# Substitutions in a minibinder against a DUF6848 domain-containing protein

The target was a DUF6848 domain-containing protein from Eubacteriales, and the sequence used may represent a single domain of it.

Target sequence: MEQNKKAATKLEELREAYKSTGKKVYEVTITIEEDDESKKELGFIFRKPNTASYDRYMKMASASSTKAIRTFIQDNIVPEQEEELRDVVEEYPASAISIGEKLLYMLGLSKATSVKKL

Starting minibinder, 63 residues: SELTVDIDKFKSIADFFKYEEEVLEGDPSPRDRRIVSDKFLEFVRRQRKREEKKKKKKKKKNN

Backbone model:
């Protein structure tokens, strides 16, 4: 419970700080269900991916989509949350897919009823 | 040697962010990445504290 408060406070501080820089960032929120009655909401702030990050993602996806998406989100997480993201993905491996799919959707690369062509 | 960051030389969050971007573009070690990110967060928290004090002072003057 206290760790959730500290993480929420840090997220709020970072959100406000990155907004003040005027740089484009993407905030992804996920919910992790730890137990039948326990939920944890986590938020992560990502930088806009550069060409190298997209190229790495596309190259890796042919071999392993899971490895590709884990690398993509780790490439683009703001540095202040690098350890937190790594720890969450290690504890909840499926979270990387949830985070990455939401991030890709925000970037216009996700699947939808009207699928975007590459 | 290890990265040394003097947060007192930065005037704004935007100034520090520009510095952080420059450091990250140099592909620093994991340790140096942690140093600059910890210092950025430290600076952010200092600036929030300063802004809170300004708001309290301004409220007192208006009353």
């Amino acid at each position: 419970m206290e760790q959730n408060k500290k993480a929420a406070t840090k997220l709020e501080e970072l959100r406000e700080a990155y907004k003040s820089t005027g740089k484009k960032v993407y905030e992804v929120t996920i919910t992790i269900e730890e137990d039948d009655e326990s939920k944890k909401e986590l938020g992560f702030i990502f930088r806009k991916p550069n060409t190298a990050s997209y190229d790495r993602y596309m190259k890796m996806a042919s071999a392993s989509s899971t490895k590709a998406i884990r690398t993509f989100i780790q490439d683009n997480i703001v540095p202040e949350q690098e350890e937190e993201l790594r720890d969450v993905v290690e504890e909840y491996p499926a979270s990387a897919i949830s985070i990455g799919e939401k991030l890709l959707y925000m970037l216009g690369l996700s699947k939808a009823t009207s699928v975007k062509k590459l | 040697s290890e990265l040394t960051v003097d947060i007192d030389k930065f005037k704004s969050i935007a100034d520090f962010f520009k510095y952080e971007e420059e450091v990250l573009e140099g592909d620093p070690s994991p340790r140096d990445r942690r140093i600059v990110s910890d210092k950025f967060l430290e600076f952010v928290r200092r600036q929030r504290k300063r802004e809170e004090k300004k708001k309290k002072k301004k409220k007192k003057k208006n009353n």

The site was largely helical and drew on two stretches of the target. One ran from K10 to K23, mixing the acidic E13 and E16 with uncharged residues such as L14, A17, Y18 and T21. The other held P79 and the acidic E80, E82 and E83. The binder faced this surface with two helices.

None of these binders was made or assayed, and all structures and binding effects are predictions. Each variant was built from and compared with the reference, meaning the best design up to that point.

## R45→D

In the R45→D variant, predicted recognition of the target was far poorer. R45, on binder helix 2, had lain against target E13 and formed a salt bridge with it. The variant could not be placed reliably on the target, plausibly because aspartate turned an attraction into a repulsion.

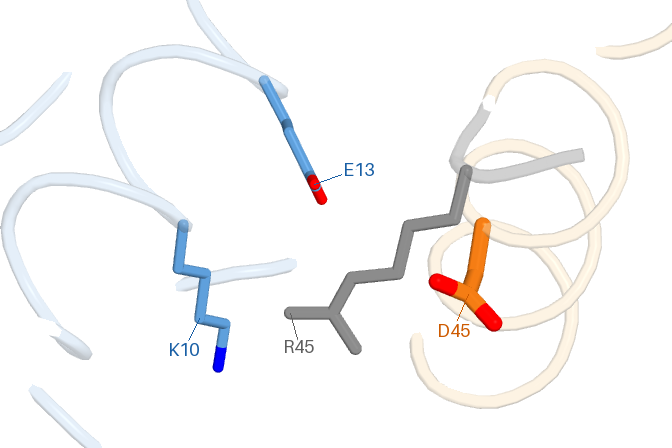
R45→D near target K10 and E13, with the old side chain in gray, the new one in orange and target residues in blue. In every panel, a dashed line is a polar contact in that particular model; only those that persist from model to model count as bonds in the text.

## R33→Y

According to the calculations, R33→Y appeared to compromise binding severely. Binder R33, also on helix 2, had formed a salt bridge with target E82. No dependable binding arrangement emerged with tyrosine, which has no positive charge to sustain that pairing.

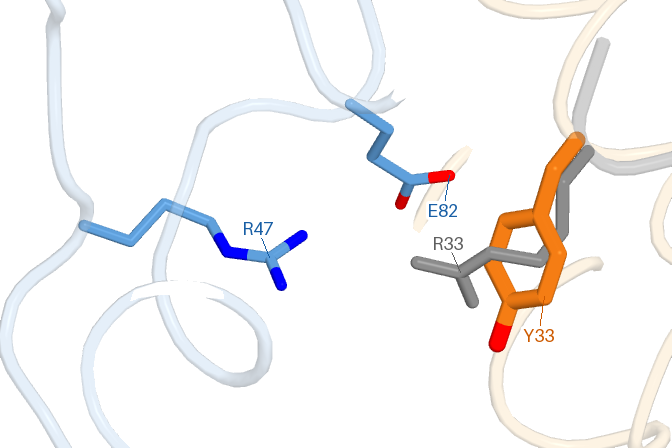
R33→Y, with the variant overlaid on the reference pose, near target R47 and E82.

## R45→V

With R45→V swapped in, the design ended up a weaker predicted binder, and its position on the target was uncertain. Valine is short and neutral, so the result suggested that giving up arginine's interaction with target E13 was costly even without an added negative charge.

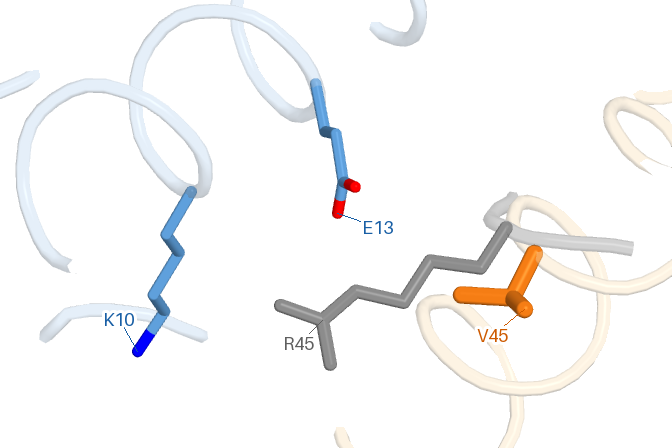
R45→V shown with target K10 and E13.

## F17→G

Computed against the reference, F17→G was strongly negative for binding. The ring of F17, on binder helix 1, had rested against target Y18, T21 and K23, whereas the variant gave no well-defined complex. Glycine removed that packing surface, and its flexibility may also have loosened the helix.

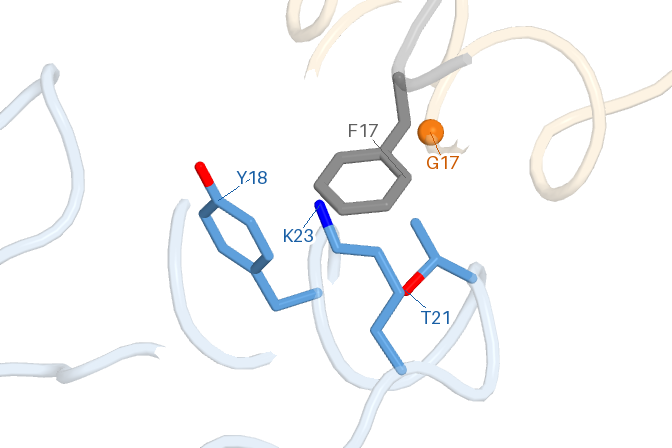
F17→G shown with target Y18, T21 and K23.

## A14→L

The A14→L variant, set against the reference, was predicted to be a weaker binder. A14 on binder helix 1 had only grazed target T21. A larger side chain can extend such a contact, but the leucine variant had no trustworthy placement, and the contacts did not reveal why.

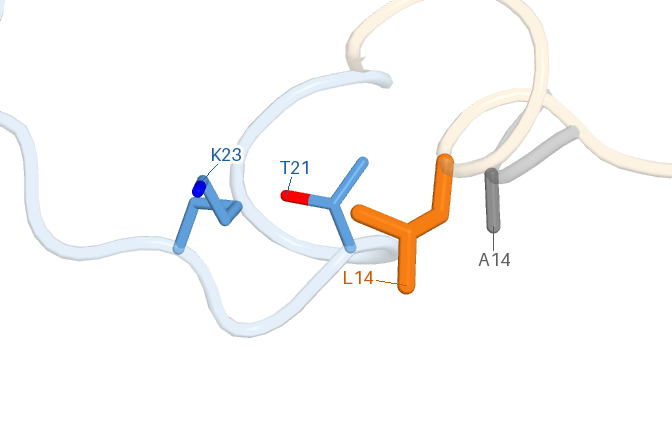
A14→L shown with target T21 and K23.

## L24→Y

In the L24→Y variant, modelled recognition of the target was much poorer. L24 on binder helix 1 had leaned on the ring of target P79. With tyrosine the binding mode was unresolved, perhaps because a long, rigid aromatic group fitted poorly where leucine had sat.

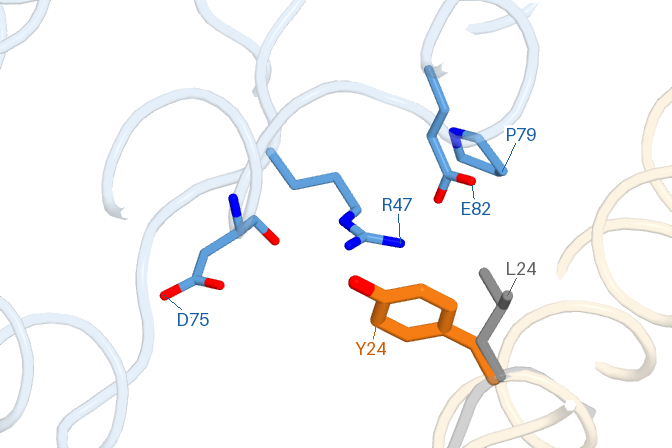
L24→Y, with the variant overlaid on the reference pose, near target R47, D75, P79 and E82.

## L24→V

In the predictions, L24→V appeared to impair binding greatly, leaving no reliable picture of the complex. Valine may have been too short to reach target P79, and it suits helices less well than leucine. With both a larger and a smaller residue disfavored, this design seemed sensitive to shape at binder position 24.

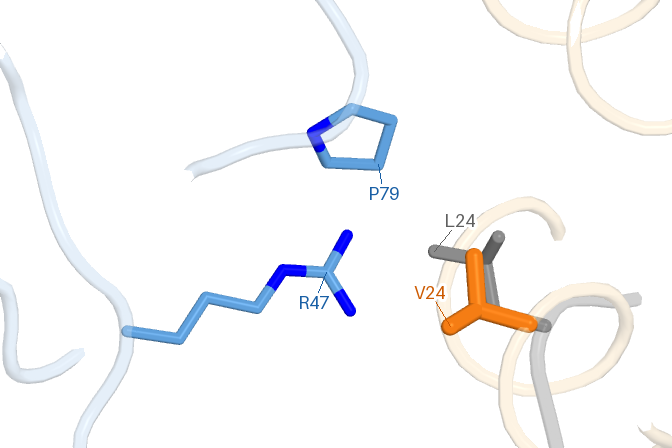
L24→V shown with target R47 and P79.

## R33→L

Swapping in R33→L left a design expected to bind far more weakly, with no clear orientation on the target. Leucine is comfortable in a helix but cannot form a salt bridge, which pointed to the lost pairing with target E82 as the likely cause.

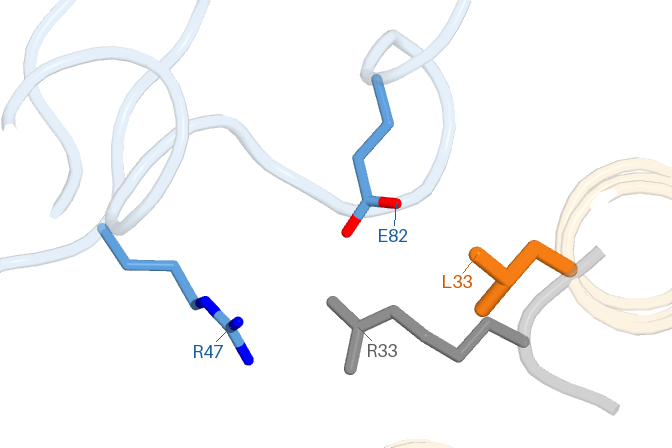
R33→L shown with target R47 and E82.

## R45→Y

The computed outcome of R45→Y was sharply negative for binding relative to the reference. Where arginine had paired with target E13, no contacts could be assigned to tyrosine with confidence. Acidic, small nonpolar and aromatic replacements had now all fared worse, suggesting that this position needed its positive charge.

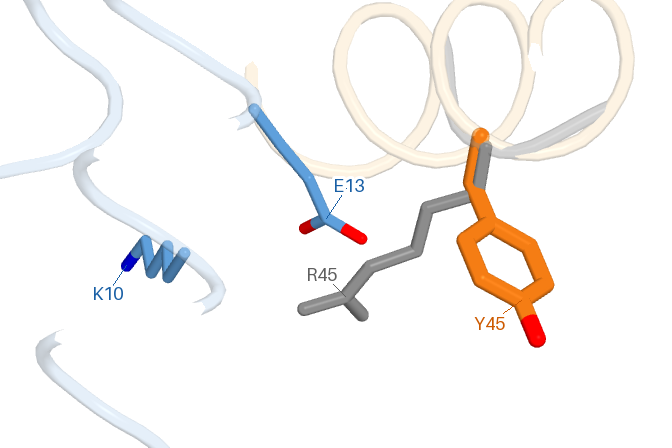
R45→Y, with the variant overlaid on the reference pose, near target K10 and E13.

## F40→D

Set against the reference, the F40→D variant was a far weaker binder in the model. F40 on binder helix 2 had spanned both stretches of the site, touching target A17, Y18 and E80. The variant lacked a credible docked position, probably because aspartate both removed the ring and brought negative charge toward target E80.

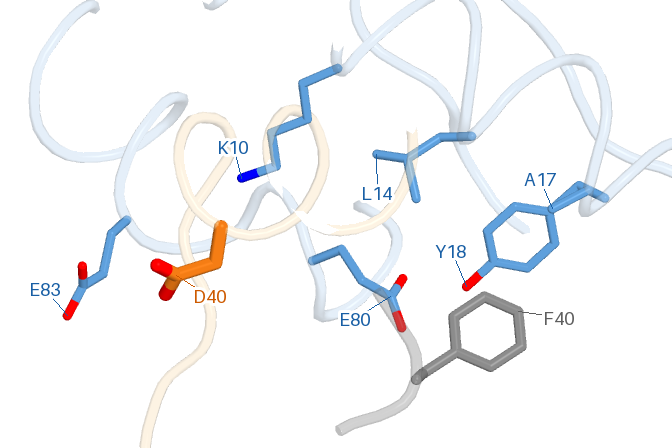
F40→D, with the variant overlaid on the reference pose, among target K10, L14, A17, Y18, E80 and E83.

## S37→A

In the S37→A variant, predicted recognition of the target was far better. S37 on binder helix 2 had sat against target P79 and E80, and alanine kept the same partners, so the contacts alone did not explain the gain. Alanine may have spared the cost of burying a hydroxyl group while also steadying the helix. This variant became the reference.

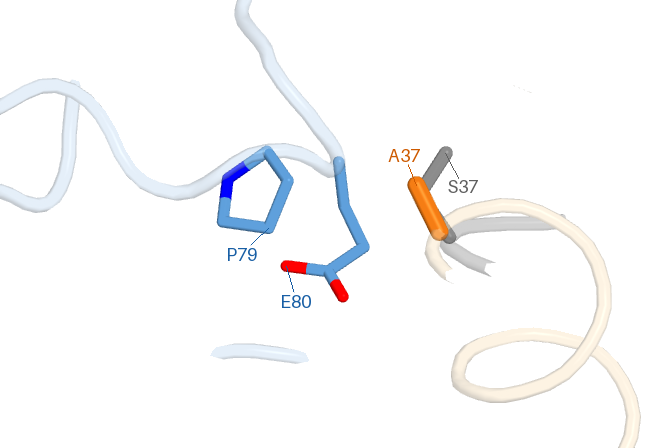
S37→A shown with target P79 and E80.

## A14→K

By calculation, A14→K appeared to boost binding. Lysine settled against target T21, which alanine had merely brushed. Elsewhere, binder R33 now lay near the similarly charged target R47, a possible drawback that did not cancel the gain.

Since leucine had fared worse here, albeit before S37→A, size alone seemed an unlikely explanation. Lysine's flexible chain may have supplied packing while its charged tip stayed hydrated. The substitution was carried forward alongside S37→A.

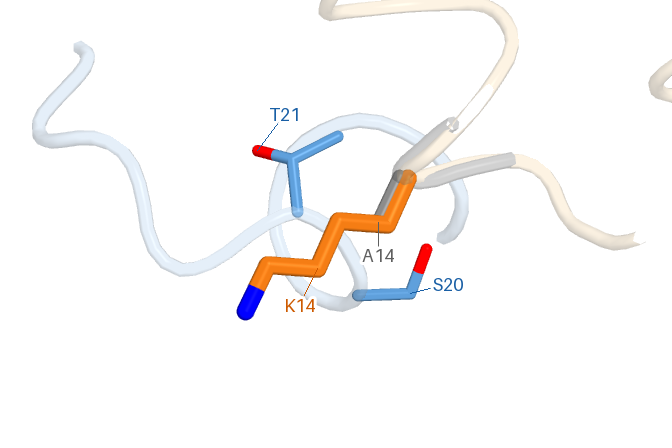
A14→K shown with target S20 and T21.

## R33→Q

With R33→Q in place, the design ended up a much weaker predicted binder. Neutral glutamine would have eased any repulsion from target R47, but it also gave up the salt bridge to target E82, and the complex became uncertain. The attraction apparently mattered more than the repulsion.

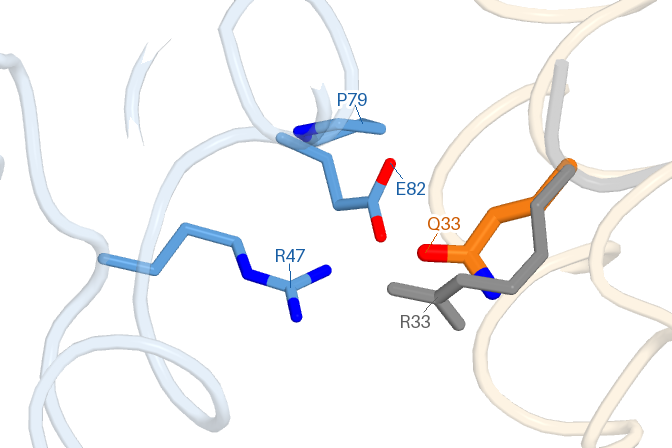
R33→Q shown with target R47, P79 and E82.

## R33→H

Compared with the reference, R33→H was computed to be heavily negative for binding, and no convincing fit was found. Histidine is shorter than arginine and mostly uncharged at neutral pH. Like tyrosine, leucine and glutamine, it presumably could not replace the ionic link to target E82.

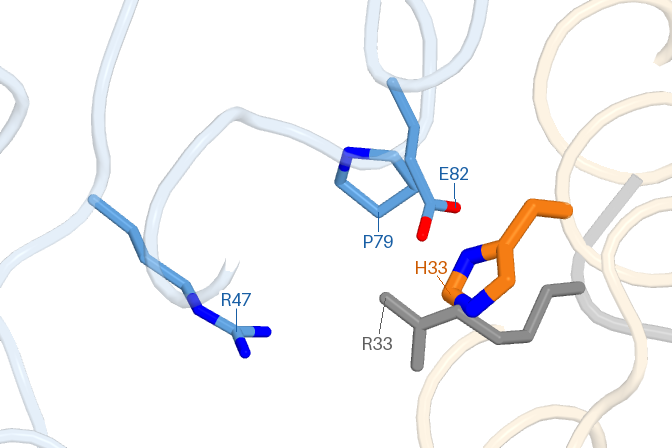
R33→H shown with target R47, P79 and E82.

## I13→V

The I13→V variant, set beside the reference, was predicted to be a roughly equivalent binder. Isoleucine on binder helix 1 had touched target A17, and valine did too. Both are branched and nonpolar, and isoleucine's extra carbon seemed to add little. The reference kept I13.

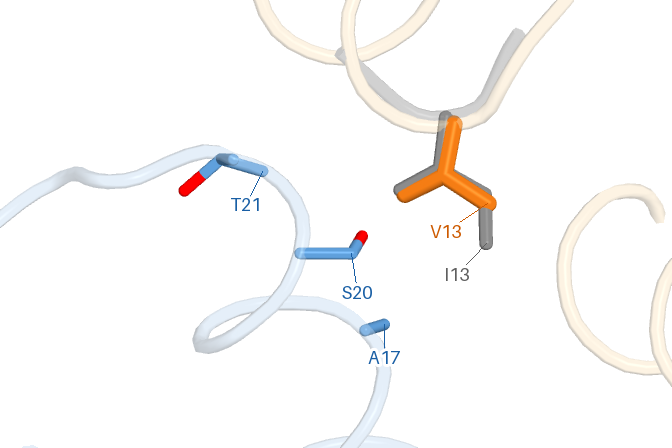
I13→V shown with target A17, S20 and T21.

## V44→N

In the V44→N variant, computed recognition of the target was far poorer. V44 on binder helix 2 had nestled against target E13 and A17, while the variant's placement was unreliable. Asparagine is similar in size but polar and less suited to helices, so burying it beside the methyl group of target A17 was probably unfavorable.

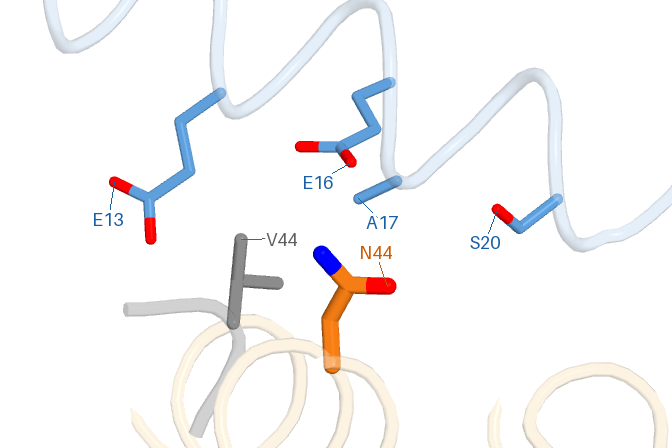
V44→N shown with target E13, E16, A17 and S20.

## E20→K

According to the modelling, E20→K appeared to strengthen binding. In the reference, E20 on binder helix 1 had hydrogen-bonded to target Y18 and touched target P79, but its negative charge lay close to target E80. Lysine retained a hydrogen bond to Y18 and formed a salt bridge with E80.

Turning repulsion into attraction was the likely benefit, and it seemed to outweigh the loss of contact with target P79 from binder positions 20 and 24. E20→K joined S37→A and A14→K in the reference.

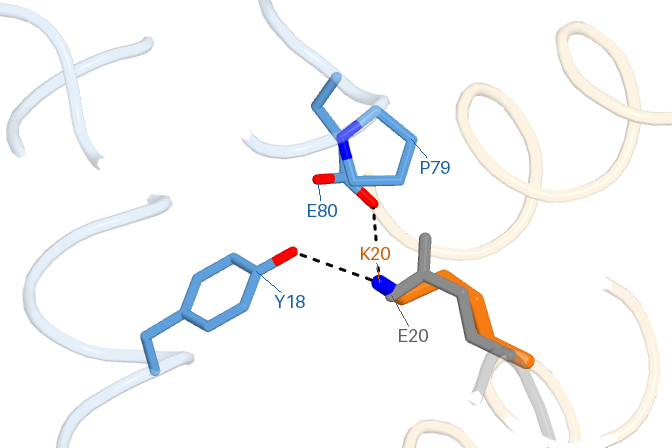
E20→K shown with target Y18, P79 and E80.

## R46→L

Swapping in R46→L gave a design expected to bind about as well as the reference. Neither arginine nor leucine made lasting contact with the target from this helix 2 position. Consecutive residues in a helix point about 100 degrees apart, which may explain why binder position 46 tolerated change when position 45 had not. R46 was retained.

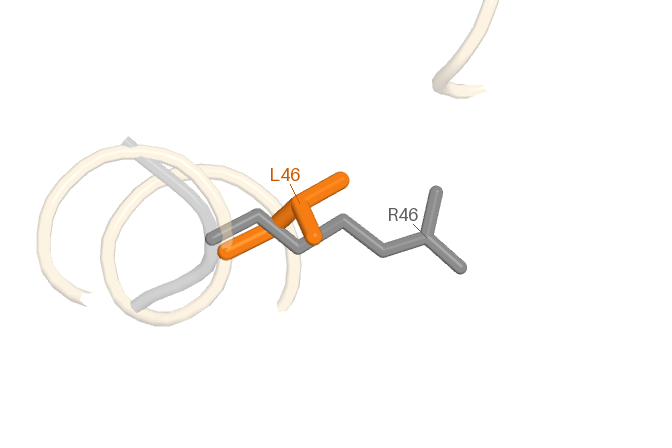
R46→L, with no target residue close enough to be drawn.

## D15→E

Computed against the reference, D15→E was essentially flat for binding. The substitution lengthened an acidic side chain on binder helix 1 without altering its charge, and neither version engaged the target consistently. It was not carried forward.

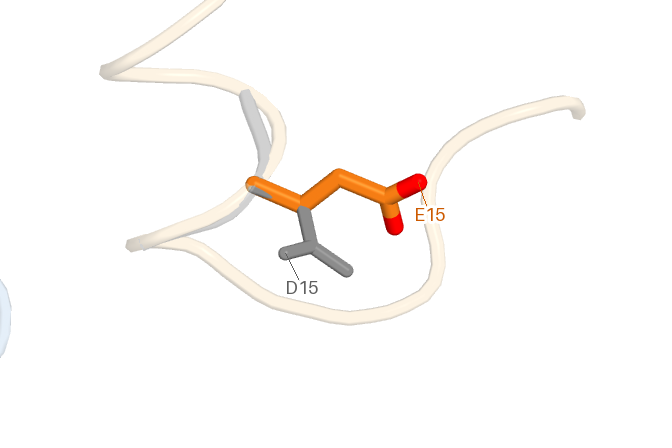
D15→E, with no target residue near enough to be shown.

## The design with A14→K, E20→K and S37→A

The best design overall carried these three substitutions. It was predicted to bind far better than the starting minibinder, and its interface was modelled with confidence.

Final sequence: SELTVDIDKFKSIKDFFKYKEEVLEGDPSPRDRRIVADKFLEFVRRQRKREEKKKKKKKKKNN

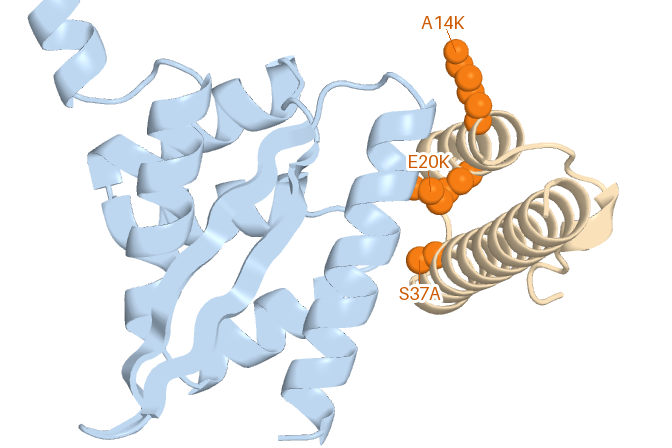
The whole final complex, with the target in pale blue, the binder in pale orange and the side chains from A14→K, E20→K and S37→A as orange spheres.

## What the predictions favored against this target

The predictions favored long, positively charged binder side chains opposite the target's glutamates. Binder K20 paired with target E80, R33 with E82, and R45 with E13, and every replacement tried for R33 or R45 weakened predicted binding. Binder R34 and R48 also formed salt bridges, with target E83 and E16 respectively, although neither was varied.

Between these charges, the models favored nonpolar packing. The binder's aromatic F17 covered target Y18, T21 and K23, its F40 met target A17, Y18 and E80, and its compact V44 lay against target E13 and A17. Binder L41 touched target K10 and L14 but was never substituted. Facing target P79 and E80, alanine was much preferred to serine at binder position 37, while beside target T21, lysine did better than alanine at position 14. The binder tolerated valine at 13 and the changes tried away from the interface at 15 and 46, without clear benefit.

The predictions argued against leucine at binder position 14, and against tyrosine or valine at 24, at least while L24 still touched target P79. Above all, they disfavored placing acidic residues opposite the target's glutamates, removing the charge of binder R33 or R45, and exchanging the binder's central nonpolar side chains for glycine or polar residues.